How does a protein grip a surface that is part oil and part water? The site in question, on a NifB/NifX family molybdenum-iron cluster-binding protein from Raoultibacter, mixes leucines, prolines and a methionine with serines and charged side chains. A binder has to cover the greasy parts without stranding polar groups that would otherwise bond to water.

The target sequence: MRIAVASEGLDVSPYFEHCTSFTIYTIDCGIIAECQNMPSPRLSYGSLASLLVELEVDVVIAGCMERASIHALTEASIEVVFGVVGTARAATEAYLAQTLISSDEWCDYDEETPNCMEA

The starting binder, a 117-residue nanobody: QVQLQESGGGLVQPGGSLRLSCAASGSGLSFFFMGWYRQAPGKQRELVAAILSTGDTDYADSVKGRFTISRDNAKNTVYLQMNSLKPEDTAVYYCTAFDIRRISFYWGQGTQVTVSS

Structure prediction before any mutation:
């Protein structure tokens, strides 16, 4: 199995859609066997999901994510764990240990921008 | 070693057309996608169009309906037909290819497209 972490350097990117890279961990017998760095391709969410499926990625770990990104990944049968902070490696190890803490809240990048009030 | 060679750029008037070509050379070529990104002065490089190994295409919203990507797998070549060009399309256009086995991007040197009256 593979786990992709939307990353900013060694850290989980605070924003999935703005990450500079994906850190891809190959898991063998429940442990990290390989780590590879993929610069963000900046594809549309659907094409990114197709790429991740082709890379055999089963799980995406990230910070904040837009609803559209979550939907694109889940439509491709990729598990999404978002609202995560910390290093990419620590997050991945915590996921494998079933101790990973996430907020389960999506983010809205324009939340600070004045927008229409909820109806 | 993979090399990408772009061609077909130039100066064109608004409303005009250009066709870009990108030929990949090297051994063991197997790309998940090939495509075109562009970068205008002072802006970030952005996706223009990609064609995936599945045959699916991905276009930036700003070019949908005007640009068409296609490929010739026998020649490892992708083409970008750019119609109804606008001044906003002015940029350096970079060909790219993504090798799934190496998890790696390859980039061309870029070709200038200028749309001005």
């Amino acid at each position: 199995m593979r786990i992709a972490v939307a990353s900013e350097g060694l850290d989980v990117s605070p924003y999935f859609e703005h990450c500079t890279s994906f850190t891809i961990y190959t898991i063998d017998c429940g442990i990290i066997a390989e780590c590879q760095n993929m610069p963000s391709p900046r594809l549309s969410y659907g094409s990114l999901a197709s790429l991740l499926v082709e890379l055999e990625v089963d799980v995406v770990i990230a910070g904040c994510m837009e609803r559209a990104s979550i939907h694109a990944l889940t439509e491709a049968s990729i598990e999404v764990v978002f609202g995560v902070v910390g290093t990419a490696r620590a997050a991945t190890e915590a996921y494998l240990a079933q101790t990973l803490i996430s907020s389960d809240e999506w983010c809205d990048y324009d939340e600070e921008t004045p927008n229409c009030m909820e109806a | 070693q993979v090399q990408l060679q772009e061609s077909g750029g130039g100066l064109v008037q608004p409303g005009g057309s250009l066709r870009l070509s990108c030929a990949a050379s090297g051994s063991g070529l197997s790309f998940f996608f090939m495509g075109w990104y562009r970068q205008a002065p002072g802006k970030q490089r952005e996706l223009v169009a990609a064609i995936l190994s599945t045959g699916d295409t991905d276009y930036a919203d700003s070019v949908k309906g005007r640009f068409t990507i296609s490929r010739d797998n026998a020649k490892n070549t992708v083409y970008l037909q750019m119609n109804s060009l606008k001044p906003e399309d002015t940029a350096v256009y970079y060909c790219t290819a993504f090798d799934i086995r190496r998890i790696s991007f390859y980039w061309g040197q870029g070709t200038q497209v200028t749309v001005s009256s």

All structures and binding changes here come from computation, not experiment. Numbering runs sequentially along each chain, with no antibody scheme, and CDR1 to CDR3 are the nanobody's binding loops. Mutations are always in the binder, and each variant is compared with its parent, the best design so far.

## Variant 1: Smaller side chains in CDR3

Q: In CDR3, F98 rests on target M38 and L51, and I100 on target E54 and L55. Which way does F98V/I100T shift predicted affinity?

A: Downward; affinity likely drops, so the parent stays. V98 only grazes L51, and T100 keeps E54 but loses L55. Both changes uncover hydrophobic surface, which probably explains the cost.

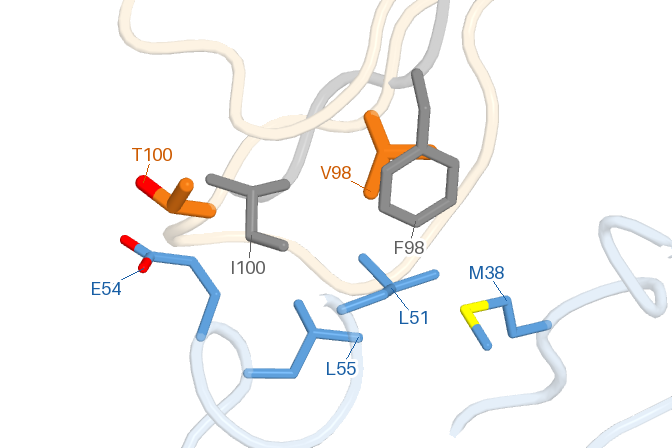
F98V/I100T beside target M38, L51, E54 and L55, with old side chains in gray, new ones in orange and the target in blue. Each close-up shows one of several predicted models, with close polar atoms joined by dashes; the text counts only contacts that most of the models share.

## Variant 2: A change in each loop

Q: F32 lies against target S50, L51 and E54, D58 hydrogen-bonds to target S44 and S47, and I103 touches target I24, Q36, M38 and L55. F32H/D58N/I103M: keep or toss?

A: Toss; predicted binding is far worse. No reliable pose emerges, leaving no new contacts to inspect and no way to single out a culprit.

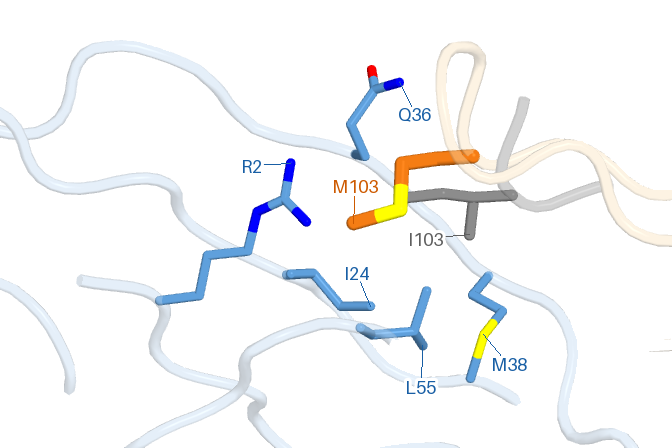
I103M with target R2, I24, Q36, M38 and L55.

## Variant 3: Aliphatic residues in CDR1

Q: Neither G28 nor F31 holds a steady contact with the target. What is the expected outcome of G28L/F31I?

A: Binding is likely improved, and this becomes the parent. L28 and I31 make no lasting contact either, so the interface offers no explanation.

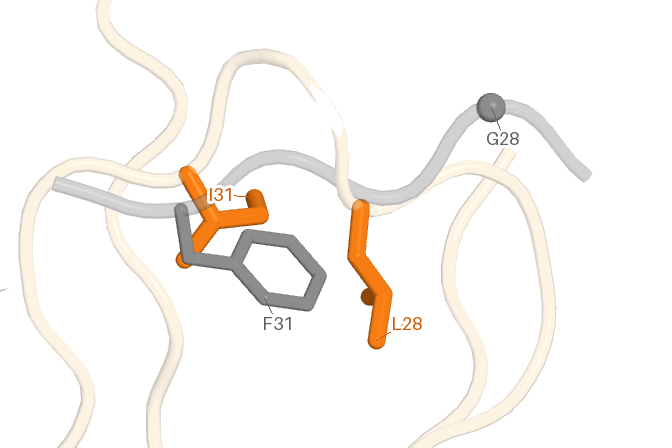
G28L/F31I with the old binder overlaid on the new pose and no target residue near enough to draw.

## Variant 4: Polar swaps in CDR1 and CDR2

Q: F32 covers target S50, L51 and E54, A50 brushes target L43, and D58 bonds to target S44 and S47. Does F32H/A50T/D58N move predicted affinity up or down?

A: Sharply down, with no dependable pose. Variant 2 shares F32H/D58N, which casts suspicion on that pair. Asparagine trades one of aspartate's accepting oxygens for a donor, which may suit the serine site poorly.

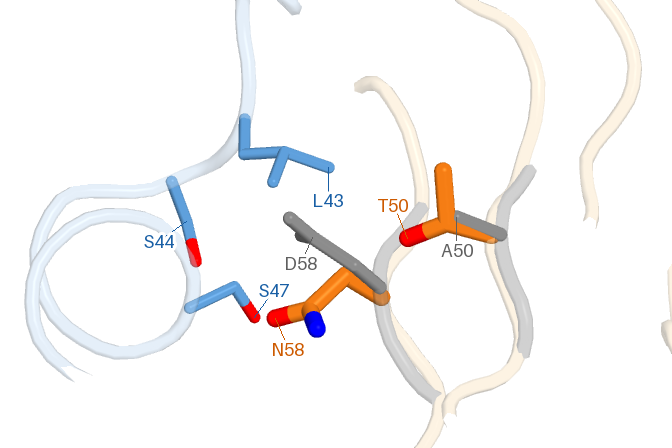
D58N and A50T overlaid on the parent's pose, near target L43, S44 and S47.

## Variant 5: CDR2 and CDR3 together

Q: L52 leans on target S47, and D58 bonds to target S44 and S47. I100 meets target E54 and L55, and I103 target Q36, M38 and L55. Is L52N/D58G/I100R/I103T one to keep?

A: No; modelled binding is much worse, and the pose is unresolved. Removing a carboxylate while making hydrophobic positions polar plausibly weakens both ends of the interface.

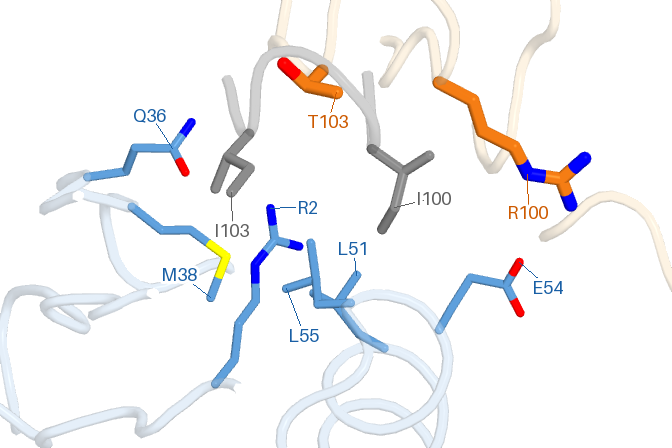
I103T and I100R overlaid on the parent's pose, with target Q36, M38, E54 and L55 among the neighbors.

## Variant 6: The CDR1 phenylalanines

Q: F32 sits on target S50, L51 and E54, and F33 on target P41 and L43. How should F32N/F33A compare with the parent?

A: Binding is likely impaired, and heavily. N32 gains a hydrogen bond to E54, but A33 loses touch with the target. An exposed hydrogen bond competes with water and probably cannot repay the lost packing.

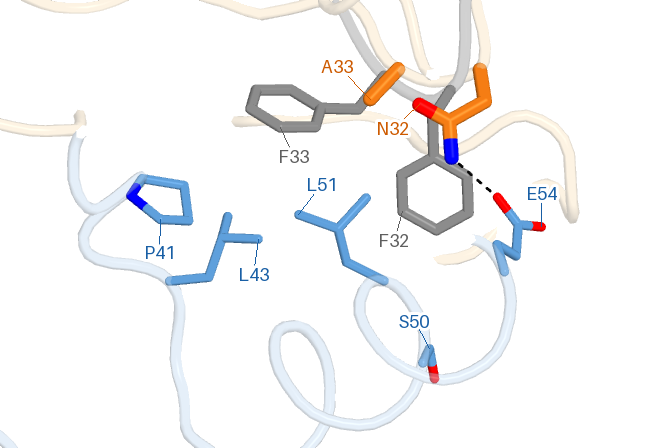
F32N/F33A with target P41, L43, S50, L51 and E54.

## Variant 7: Positions 29, 30 and 100

Q: L29 and S30 have no stable target contacts, while I100 touches target E54 and L55. In which direction does L29E/S30N/I100V push computed affinity?

A: Upward; affinity likely rises, and all three mutations carry forward. V100 retains both partners, including the L55 that similarly sized threonine lost, so nonpolar character seems to matter here. E29 and N30 stay off the target, and the contacts leave the gain unexplained.

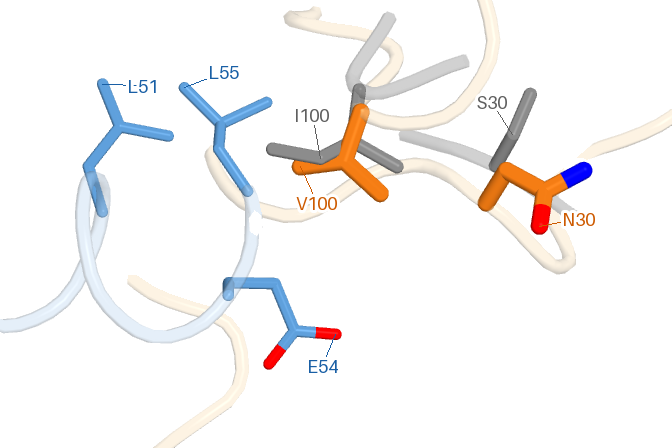
I100V and S30N with target L51, E54 and L55.

## Variant 8: Two tryptophans

Q: F33 covers target P41 and L43, and F98 covers target M38 and L51. Going by the prediction, keep or toss F33W/F98W?

A: Toss; expected binding falls steeply, and no convincing pose forms. Tryptophan preserves aromatic character, but its larger ring system may not fit at one or both positions.

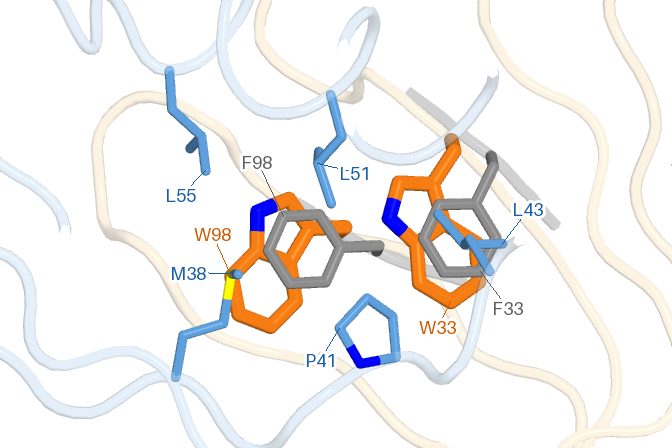
F33W/F98W with target M38, P41, L43, L51 and L55.

## Variant 9: Positions 54 and 102

Q: The binder's T54 has no steady partner, and R102 just skims target Q36. What is the forecast for T54S/R102L?

A: Binding is likely comparable, so the parent stays. S54 remains free and L102 skims Q36 as before, suggesting that neither position bears much load.

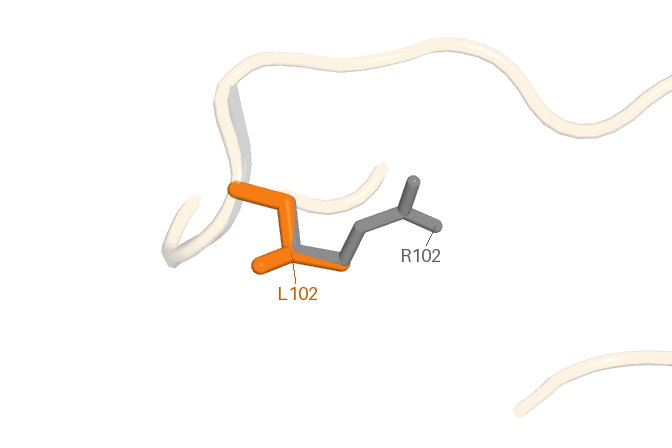
R102L, with no target residue close enough to show.

## Variant 10: Longer side chains

Q: L52 touches target S47, and D58 bonds to target S44 and S47. F98 contacts target M38 and L51, and V100 target E54 and L55. Where does L52E/D58Q/F98W/V100L send predicted affinity?

A: Far downward, without a trustworthy pose. Glutamine may overshoot the serines, and tryptophan at 98 is again a suspect, but the effects cannot be separated.

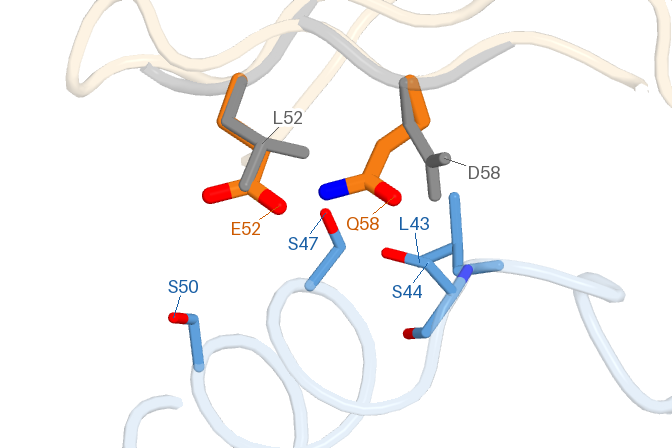
D58Q and L52E overlaid on the parent's pose, near target L43, S44, S47 and S50.

## Variant 11: Serine and isoleucine for rings

Q: F33 rests on target P41 and L43, and F98 on target M38 and L51. F33S/F98I: keep or toss?

A: Toss; predicted binding worsens. S33 makes no lasting contact, while I98 keeps L51 and picks up P41 in place of M38. Isoleucine seems to cover only part of what the two rings did.

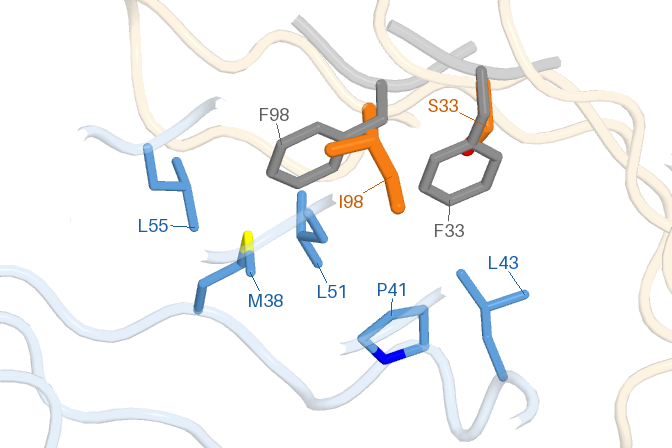
F33S/F98I with target M38, P41, L43, L51 and L55.

## Variant 12: Glycine and proline enter the loops

Q: F32 lies on target S50, L51 and E54, whereas D56, T57 and S104 make no steady contact. How is F32G/D56A/T57P/S104R expected to fare?

A: Binding is likely improved, making this the new parent. G32 only brushes L51 and E54, and the other new residues stay off the target. Elsewhere in the binder, F33 now reaches target L51, F98 reaches target L55, and S53 hydrogen-bonds to target E54. Removing the ring may let these neighbors settle closer, though any of the four mutations could contribute.

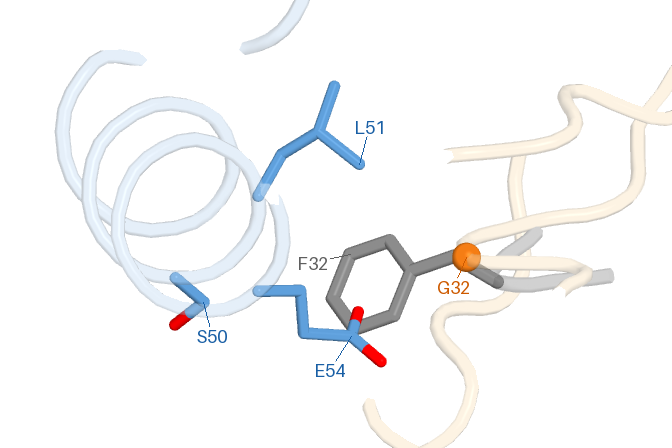
F32G beside target S50, L51 and E54.

## Variant 13: Moving charges around

Q: E29 is free of the target, S53 hydrogen-bonds to target E54, and R102 grazes target Q36. Which way does E29A/S53R/R102L shift modelled affinity?

A: Neither way; affinity is likely unchanged, and the parent stays. R53 lies against E54 and forms a salt bridge, while A29 and L102 behave like their predecessors. An ion pair pays to shed water, so it may be worth little more than the hydrogen bond it replaces.

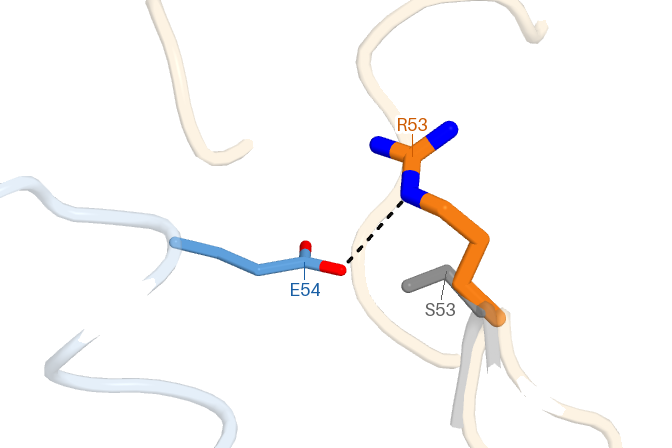
S53R with target E54.

## Variant 14: Three trims and a hydroxyl

Q: L52 meets target S47, and S53 bonds to target E54. F98 covers target M38, L51 and L55, and I103 target I24, Q36, M38 and L55. Keep or toss L52T/S53G/F98Y/I103V?

A: Toss; computed binding is much worse, and no clear pose appears. The changes look modest, but together they shorten hydrophobic side chains, remove a bonding hydroxyl and may bury another among greasy residues.

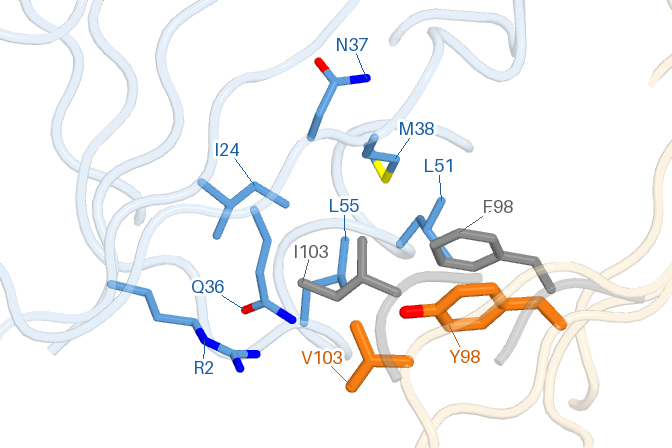
I103V and F98Y overlaid on the parent's pose, with target I24, M38, L51 and L55 among those drawn.

## Variant 15: Exchanging polar and nonpolar

Q: D58 bonds to target S44 and touches target L43 and S47, while R101 grazes target R2. F98 and I103 share target M38 and L55, among other partners. What is the expected result of D58L/F98W/R101Q/I103K?

A: Binding is likely severely impaired, and the pose changes. L58 touches L43 and S47 without hydrogen bonding, W98 lies on target R2 and L55, and Q101 is free. K103 touches R2, bonds through backbone to target Q36 and forms a salt bridge with target E56. These contacts apparently cannot replace the S44 bonds and the cover over M38.

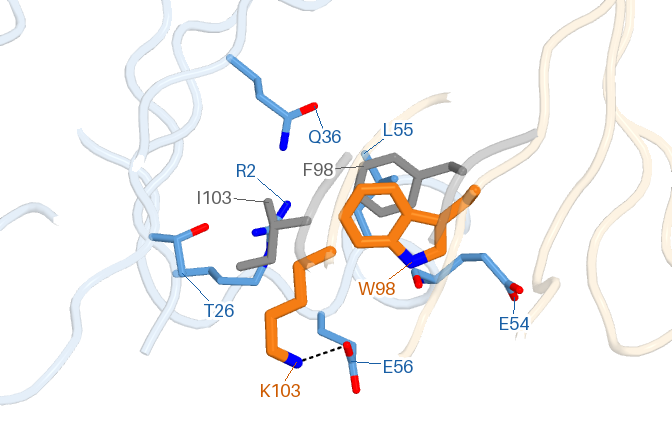
I103K and F98W with the old binder overlaid on the new pose, near target R2, Q36, L55 and E56.

## Variant 16: More bulk in CDR1

Q: G32 lightly touches target L51 and E54, and F33 sits on target P41, L43 and L51. In which direction does G32I/F33Y shift predicted affinity?

A: Downward; affinity is predicted to drop a great deal. I32 presses on L51 and E54, but Y33 holds only L43. Binder S53 also loses its bond to E54, and D58 its contact with L43. The added bulk may push the neighbors out of place.

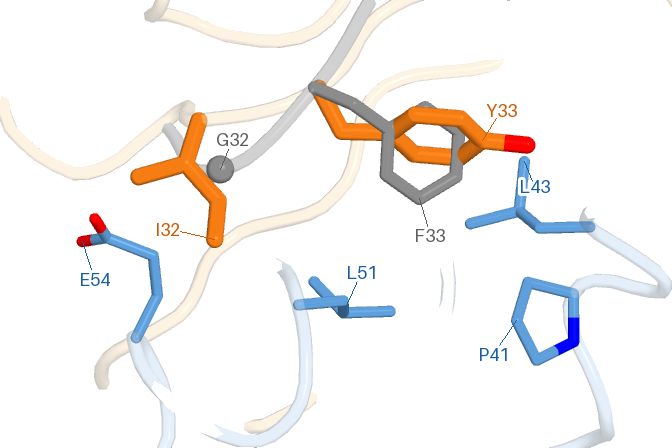
G32I/F33Y with target P41, L43, L51 and E54.

## Variant 17: Lysine and glycine in CDR3

Q: V100 contacts target E54 and L55, and R102 skims target Q36. Is V100K/R102G a keeper?

A: No; predicted binding is far worse. K100 keeps both partners and adds a salt bridge to E54, and G102 still skims Q36, but binder I103 loses target L55. Either lysine or the more flexible glycine could be unsettling the loop.

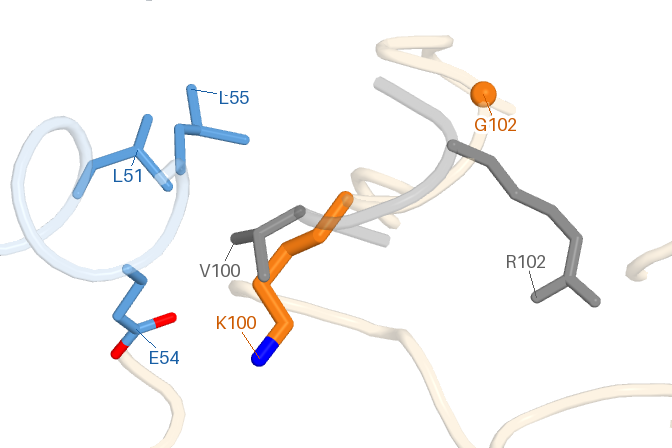
V100K/R102G with target L51, E54 and L55.

## Variant 18: Rings in CDR2

Q: A50 brushes target L43, D58 bonds to target S44 and touches L43 and S47, and R102 grazes target Q36. How should A50F/D58F/R102L compare with the parent?

A: Binding is predicted to be much weaker, with no credible pose. R102L appears in two neutral variants, which points toward the phenylalanines. They may crowd L43, and F58 cannot supply aspartate's hydrogen bonds.

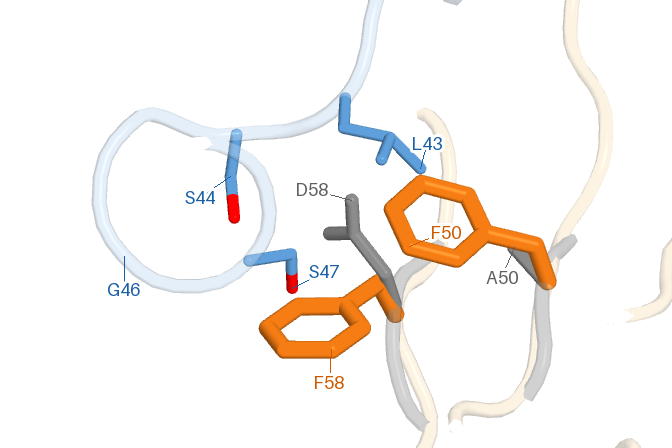
D58F and A50F overlaid on the parent's pose, near target L43, S44, G46 and S47.

## Variant 19: Positions 32, 103 and 105

Q: G32 grazes target L51 and E54, I103 touches target I24, Q36, M38 and L55, and F105 rests on target P39 and P41. Which way does G32A/I103T/F105V move expected affinity?

A: Downward; affinity likely drops sharply. A32 behaves like glycine, but T103 keeps only M38 and V105 loses both prolines. Binder L47 also lets go of target R42, and F98 of target L55. Reduced CDR3 packing is the probable cause.

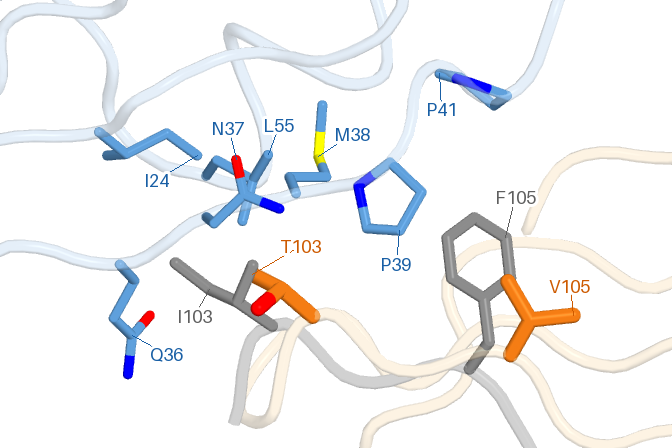
I103T and F105V with target I24, Q36, M38, P39, P41 and L55.

## The resulting design

The best design is variant 12, which accumulates G28L/L29E/S30N/F31I/F32G/D56A/T57P/I100V/S104R. It is predicted to bind far better than the starting nanobody, with a confidently modelled interface.

Its sequence: QVQLQESGGGLVQPGGSLRLSCAASGSLENIGFMGWYRQAPGKQRELVAAILSTGAPDYADSVKGRFTISRDNAKNTVYLQMNSLKPEDTAVYYCTAFDVRRIRFYWGQGTQVTVSS

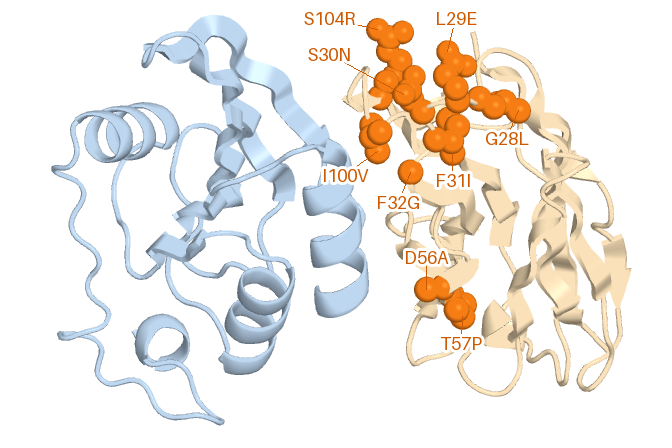
The final complex, with the target in pale blue, the binder in pale orange and side chains that differ from the start as orange spheres.

## What this target wants

The predictions favor close hydrophobic cover, although every variant combines mutations, so individual preferences are inferences. Phenylalanine suits binder position 33, over target P41, L43 and L51; position 98, over target M38, L51 and L55; and position 105, over target P39 and P41. Isoleucine at 103 spans target I24, Q36, M38 and L55, and a compact aliphatic residue at 100 covers target E54 and L55. Binder L47 and L52 extend the packing to target R42, L43 and S47.

The favored polar contacts are specific. Binder D58 hydrogen-bonds to target S44, including its backbone, and every variant replacing it fares far worse in the predictions. Framework Y37, never varied, bonds to the backbone of target P41. Serine or arginine at 53 can engage target E54, and glycine at 32 may leave room for its neighbors.

The predictions argue against shrinking or enlarging the rings at 33 and 98, putting polar residues at 100 or 103, and giving up hydrophobic packing to gain a salt bridge or an exposed hydrogen bond.